Substitutions in an antibody Fv against a Lactobacillaceae phage protein

The starting design was an antibody Fv, modelled against a short loop and the surrounding helices of a phage protein from Lactobacillaceae. All structures and binding effects described here were computed, not measured.

Target: MNIKVNDKEFELNFGIGFLRELDKVAGVDVQGISMGMALTRTLPALKGWDMLALINALYCATHADNPRPSYDDVANAVGSQTDKQIEKLFTDVLAELKKSPVVRFSVNKLTQN

Starting design: VH: QVQLQESGPGLVAPSQSLSITCTVSGFSLTSSNVNWVRQPPGKGLEWLGMITWFGSTFYNSALKSRLSISKDNSKSQVFLKMNSLHTDDTARYYCAREKYLIFDYWGQGTTLTVSS VL: DIVLTQSPASLSASVGETVTITCRASGNIEFYLAWYQQKQGKSPQLLVYYINQLADGVPSRFSGSGSGTQYSLKINSLQPEDFGSYYCQHSDETSVTFGGGTKLEIK

Modelled complex:
Amino acid sequence: MNIKVNDKEFELNFGIGFLRELDKVAGVDVQGISMGMALTRTLPALKGWDMLALINALYCATHADNPRPSYDDVANAVGSQTDKQIEKLFTDVLAELKKSPVVRFSVNKLTQN
Amino acid sequence: QVQLQESGPGLVAPSQSLSITCTVSGFSLTSSNVNWVRQPPGKGLEWLGMITWFGSTFYNSALKSRLSISKDNSKSQVFLKMNSLHTDDTARYYCAREKYLIFDYWGQGTTLTVSS
Amino acid sequence: DIVLTQSPASLSASVGETVTITCRASGNIEFYLAWYQQKQGKSPQLLVYYINQLADGVPSRFSGSGSGTQYSLKINSLQPEDFGSYYCQHSDETSVTFGGGTKLEIK
Repeated sequence: MNIKVNDKEFELNFGIGFLRELDKVAGVDVQGISMGMALTRTLPALKGWDMLALINALYCATHADNPRPSYDDVANAVGSQTDKQIEKLFTDVLAELKKSPVVRFSVNKLTQN
Repeated sequence: QVQLQESGPGLVAPSQSLSITCTVSGFSLTSSNVNWVRQPPGKGLEWLGMITWFGSTFYNSALKSRLSISKDNSKSQVFLKMNSLHTDDTARYYCAREKYLIFDYWGQGTTLTVSS
Repeated sequence: DIVLTQSPASLSASVGETVTITCRASGNIEFYLAWYQQKQGKSPQLLVYYINQLADGVPSRFSGSGSGTQYSLKINSLQPEDFGSYYCQHSDETSVTFGGGTKLEIK
């Protein structure tokens, strides 16, 4: 999955680096459980169509790009889209998260305890 | 203070159309999603559909052909329209605010009776 | 399309008893399960969300649990105000489904 920011294409990565970035942006850093806490806030927010959660997820997924887009540039790129384009971004991000083995493993850990 | 209030016709004949209005206060329709739920007398809750803060709509697949949800952000109103009413559509109709997949505030509901 | 099957459909219990209501999902719902309480003649109210999180103001005698397809709401030491109907709910980005409900009546 790619996103266009300032007429440039950026590849999105929803692996372990995404989870680490997400904890910095969307979570409270608590000892030994920070990765899981960010997902428990972000996943229901994305499924509930929350704009800030979408921007955070997209930005965190650019962690492996070089050069990397800024948070504000990602936010502006999302904010300039139509309602249909925003809906598609949500559904595409949710589809990528569903495919991510590290996201599935983390979600399983949250639901087992 | 978050508040939702439903208003509707009360009594409608079969084959007619229903229009119910949900008026909200204490939050913006541009910051939250709104869901419609009904409850037939003595029965359980049935989800009808939703409208997102940005205007996308989703419906119960069994009822989708008869339902339309719209809103007016400036009037803080959400509208439920249902066509081709049956007596089985007799129920109490609720609107509820949704954040993060949670229905945290509900209206008091309005009763619709479908009868000849 | 997820279907939620609640059991029992009705339950009689005395004040001070502990009761458990179950909700079975037709597929994987991850952690997106909520419980609502509806007292006679009133609107539903959020009780538990994300399986086991108590909504604000809900007494600690309520607890949610479960994983996979099997979920439970437990009410320890029933109080007079706990009698009414209980509904489990699952939501995803485009749909919502409710369980059939459990009516909890005073014995």

With each chain numbered sequentially, heavy-chain T52, W53, F54 and F58 of CDR-H2 gathered around target loop residue W49, which light-chain E93 also touched. CDR-H3 and the light-chain aromatics F31, Y32 and Y50 covered the target helix around P44.

Round 1. The heavy-chain S56D variant was predicted to be a far worse binder than the starting design. This CDR-H2 serine had hydrogen-bonded to target E87, and with aspartate the Fv could not be placed reliably. Repulsion between the two carboxylates was a plausible cause, and serine stayed.

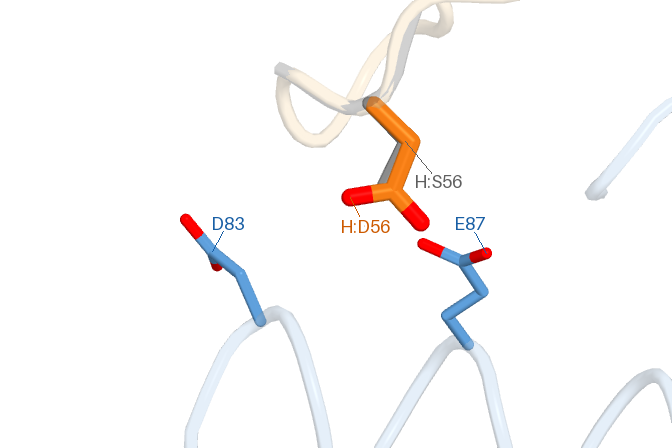
Heavy-chain S56D overlaid on the earlier pose near target D83 and E87, with the old side chain gray, the new one orange and target residues blue. The close-ups each come from a single predicted structure, whose polar contacts are dashed; the text counts only contacts that most of the models share.

Round 2. Heavy-chain N33L with light-chain E93M likely favored complex formation, and both entered the running best. In CDR-H1, leucine exchanged a hydrogen bond to the target G48 backbone for packing against G48 and W49. In CDR-L3, methionine gave up the salt bridge to target K47 but kept the other contacts, including a backbone hydrogen bond to W49, and reached T91. Nonpolar packing seemed to suit this patch, though neither substitution could be credited alone.

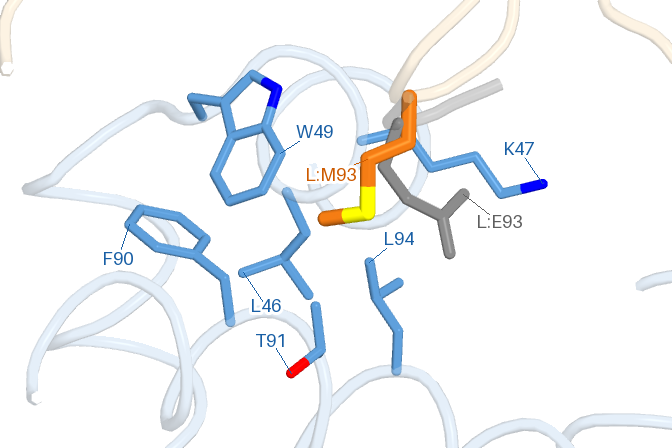
Light-chain E93M among target K47, W49, T91 and L94.

Round 3. For heavy-chain Y100N with light-chain F31L, the computed verdict was an equivalent binder, and neither was kept. The CDR-H3 asparagine touched target P44 and A45, where tyrosine had touched A45 and D50. The CDR-L1 leucine left target P44 and L110 for T111, so gains and losses may have cancelled.

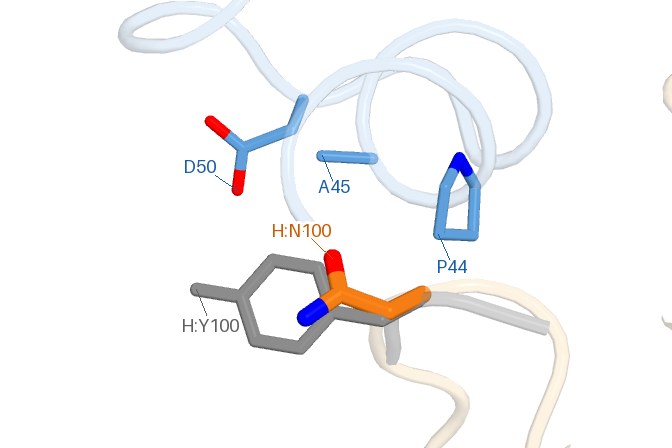
Heavy-chain Y100N beside target P44, A45 and D50.

Round 4. Carrying heavy-chain S56Y and light-chain M93E, the Fv was expected to attach less firmly, so both were dropped. Tyrosine packed against and hydrogen-bonded to target E87, which serine now only grazed. Glutamate recovered the salt bridge to target K47 but lost T91. The added polar bonds apparently did not offset the tyrosine's bulk, the loss of methionine, or both.

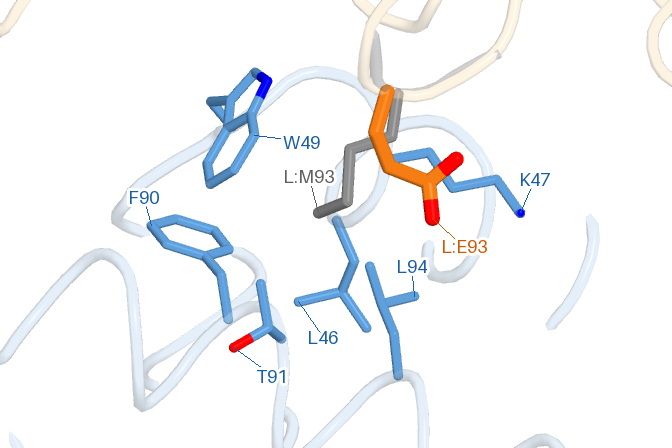
Light-chain M93E among target K47, W49, T91 and L94.

Round 5. The variant with light-chain Y32F and V96S was predicted to bind about as well as the running best, which stood. Phenylalanine kept the CDR-L1 contacts with target P44 and K47 and added L43, suggesting that the hydroxyl mattered little. Neither residue at light-chain 96, in CDR-L3, consistently reached the target.

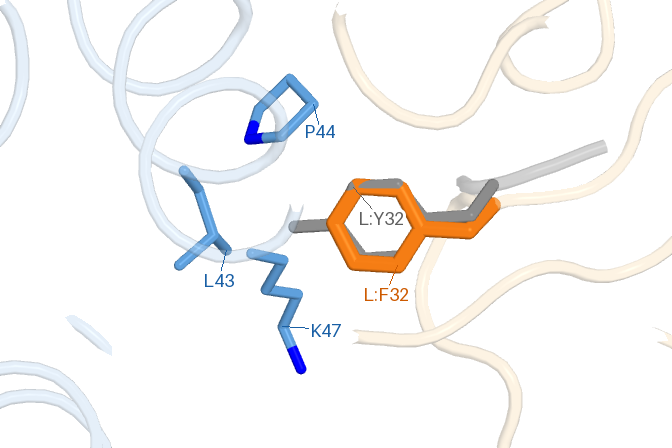
Light-chain Y32F beside target L43, P44 and K47.

Round 6. Light-chain M93P likely disfavored complex formation, and methionine stayed. Proline preserved the backbone hydrogen bond to target W49 and the packing against K47 and W49, but fell short of T91 and L94. Reaching that helix therefore appeared to matter, although proline might also have constrained the CDR-L3 backbone.

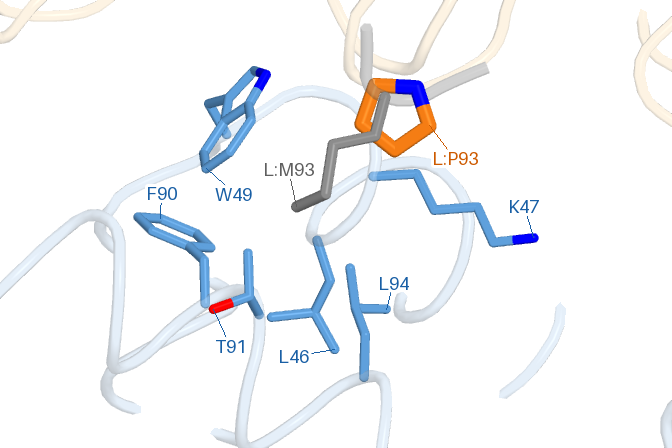
Light-chain M93P with target K47, W49, T91 and L94.

Round 7. For heavy-chain T52M with light-chain M93D, the computed verdict was a severely impaired binder, and both were discarded. The outgoing residues had both rested against target W49, and the variant had no dependable binding geometry. Methionine may have crowded the tryptophan, or the short, charged aspartate may have suited the surface near target L94 poorly.

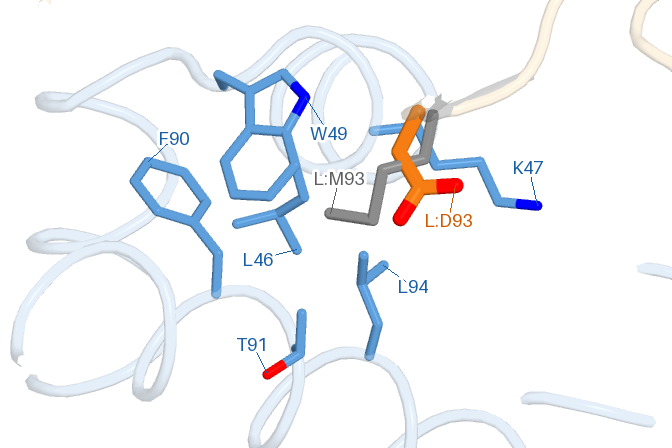
Light-chain M93D with target K47, W49, T91 and L94.

Round 8. With light-chain Y32Q, the Fv was expected to attach about as firmly, and tyrosine was retained. Glutamine replaced ring packing against target P44 and K47 with a hydrogen bond to K47. Meanwhile CDR-H2 gained packing against target I86, E87 and F90, and heavy-chain L33 lost target G48, in what seemed an even trade.

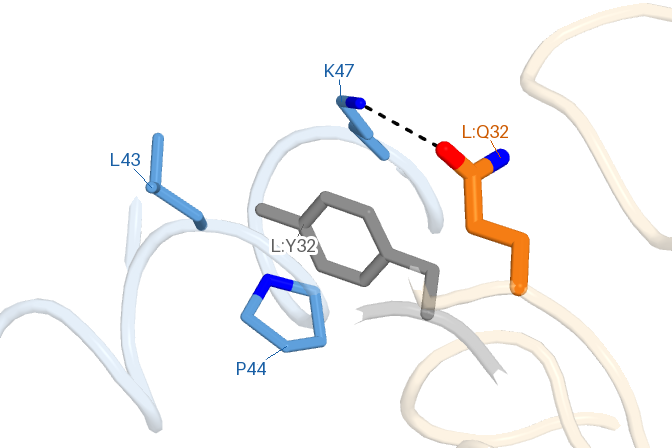
Light-chain Y32Q beside target L43, P44 and K47.

Round 9. The light-chain Y50Q variant was modelled as roughly the equal of the running best and was not adopted. The CDR-L2 tyrosine had lain against target P44, whereas glutamine hydrogen-bonded to the backbone of target T40. One interaction presumably compensated for the other.

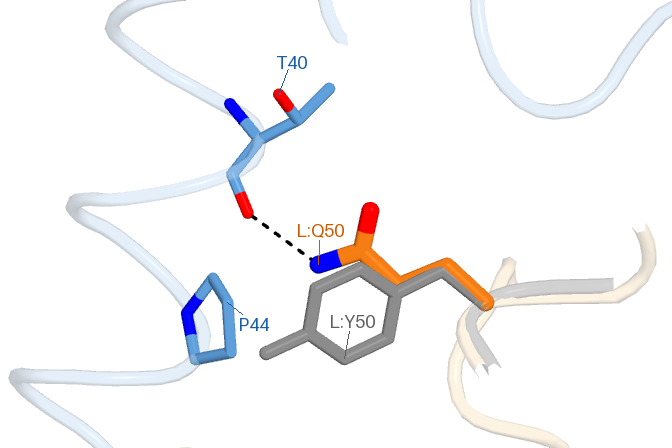
Light-chain Y50Q near target T40 and P44.

Round 10. Heavy-chain Y100H likely favored complex formation and joined the running best. Histidine kept the contacts with target A45 and D50, added P44, and hydrogen-bonded to D50, although light-chain E30 lost a salt bridge to target K47. Asparagine had also reached P44 but without engaging D50, which pointed to the new hydrogen bond as the useful difference.

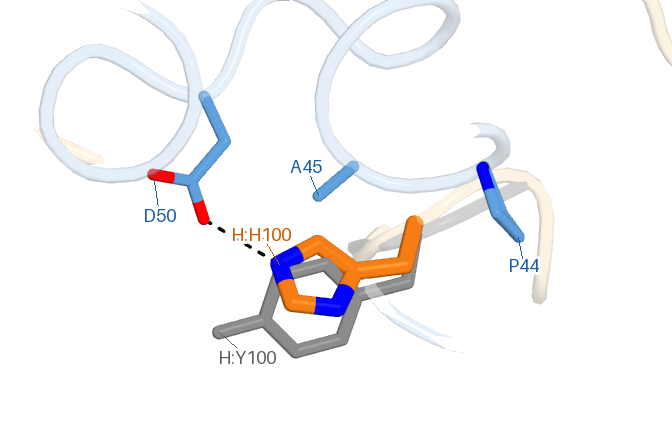
Heavy-chain Y100H beside target P44, A45 and D50.

Round 11. For light-chain F31P with Y32R, the predicted verdict was a greatly impaired binder, and neither was kept. The two rings had covered target T40, L43, P44, K47 and L110, and no convincing complex emerged for the variant. Proline may have distorted CDR-L1, or arginine may have been repelled by target K47.

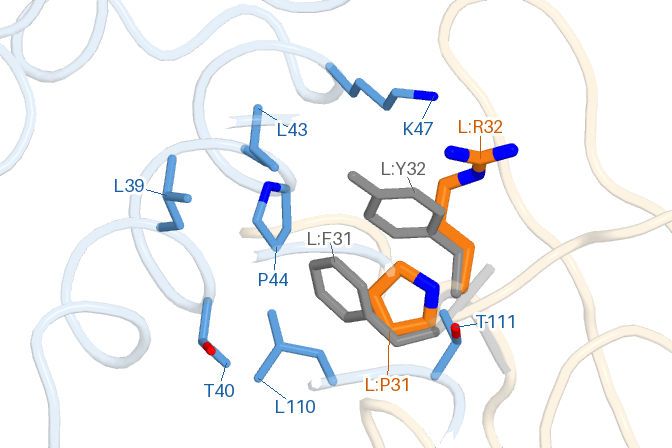
Light-chain F31P and Y32R overlaid on the earlier pose near target T40, L43, P44, K47 and L110.

Round 12. Carrying heavy-chain L101F and light-chain I51T, the Fv was expected to attach much less firmly, and both were dropped. The CDR-H3 leucine had sat against target P44 and K47, while the CDR-L2 isoleucine had made no lasting target contact. Crowding by the larger ring was possible, but the variant's placement was too uncertain for contacts to explain the result.

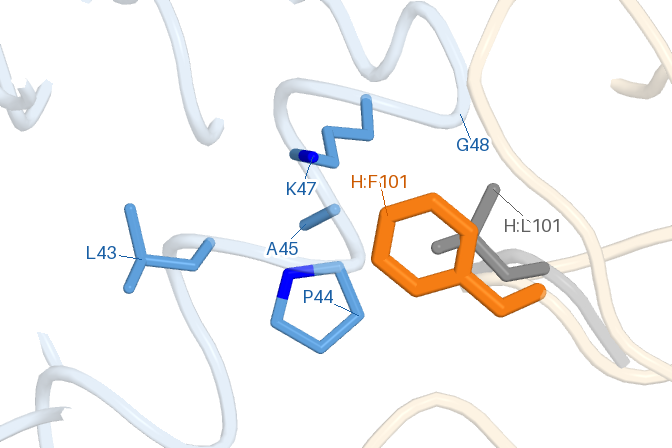
Heavy-chain L101F overlaid on the earlier pose near target P44, K47 and G48.

Round 13. The variant with heavy-chain F54R and light-chain F31I was predicted to bind far worse than the running best, which stood. Arginine formed a salt bridge with target D83 and touched I86, but lost W49 and E87. Isoleucine met only target T111, where the ring had spanned T40, L43, P44 and L110. Lost aromatic packing at either site could have outweighed the charge pairing.

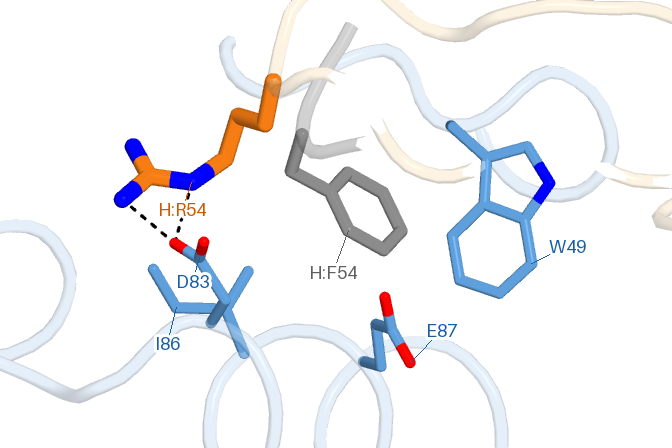
Heavy-chain F54R among target W49, D83, I86 and E87.

Round 14. Heavy-chain S56T with light-chain Y50F likely disfavored complex formation, and neither was carried forward. Threonine hydrogen-bonded to target E87, which serine had only brushed, and phenylalanine met target P44 as tyrosine had. Light-chain E30 also regained its salt bridge to target K47, so the contacts did not explain the decline.

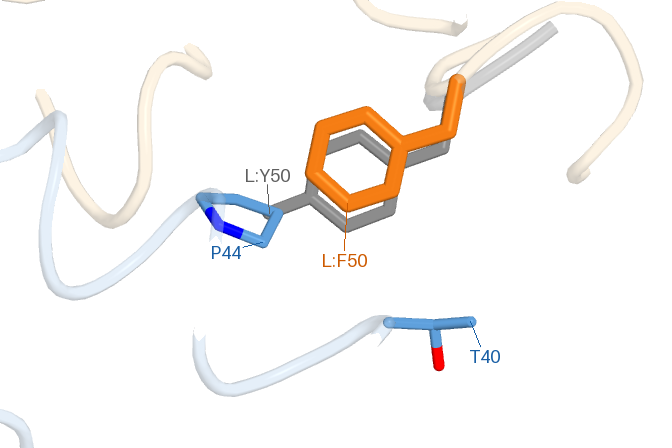
Light-chain Y50F near target T40 and P44.

Round 15. For heavy-chain T52A, the computed verdict was an equivalent binder, and threonine stayed. Alanine lost the steady contact with target W49, perhaps at little cost because neighboring side chains already covered the tryptophan.

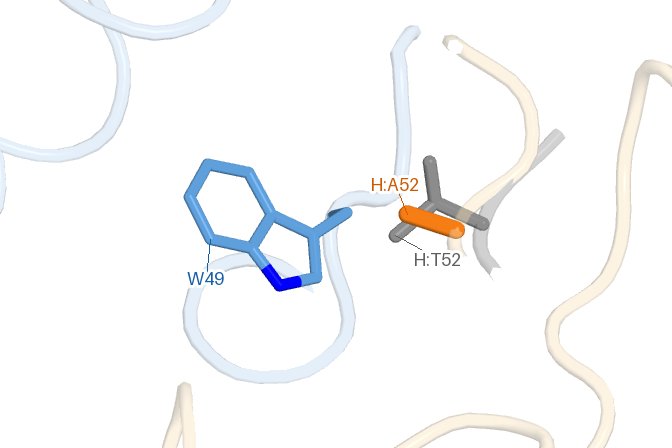
Heavy-chain T52A beside target W49.

The best design overall came from round 10 and carried heavy-chain N33L and Y100H with light-chain E93M. It was predicted to bind far better than the starting design, through a confidently modelled interface.

Final design: VH: QVQLQESGPGLVAPSQSLSITCTVSGFSLTSSLVNWVRQPPGKGLEWLGMITWFGSTFYNSALKSRLSISKDNSKSQVFLKMNSLHTDDTARYYCAREKHLIFDYWGQGTTLTVSS VL: DIVLTQSPASLSASVGETVTITCRASGNIEFYLAWYQQKQGKSPQLLVYYINQLADGVPSRFSGSGSGTQYSLKINSLQPEDFGSYYCQHSDMTSVTFGGGTKLEIK

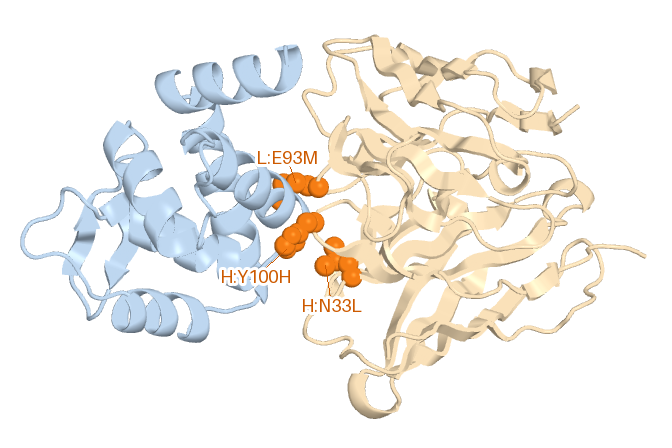
The whole final complex, with the target pale blue, the binder pale orange and side chains that differ from the start as orange spheres.

Overall, the predictions favored nonpolar cover for target W49, supplied by heavy-chain L33, F54 and F58, with heavy-chain W53 hydrogen-bonding to its backbone. Light-chain 93 seemed best served by a long, uncharged side chain reaching target T91 and L94. Around target P44, they favored heavy-chain L101 and a compact polar ring at heavy-chain 100 that bonded to target D50, while light-chain D92 paired with target K47. They tolerated glutamine at light-chain 32 or 50 and alanine at heavy-chain 52, but disfavored aspartate at heavy-chain 56 and proline at light-chain 93. Less certainly, because the substitutions came in pairs, they argued against extra bulk at heavy-chain 52, 56 or 101, arginine at heavy-chain 54 or light-chain 32, proline or isoleucine at light-chain 31, and acids at light-chain 93.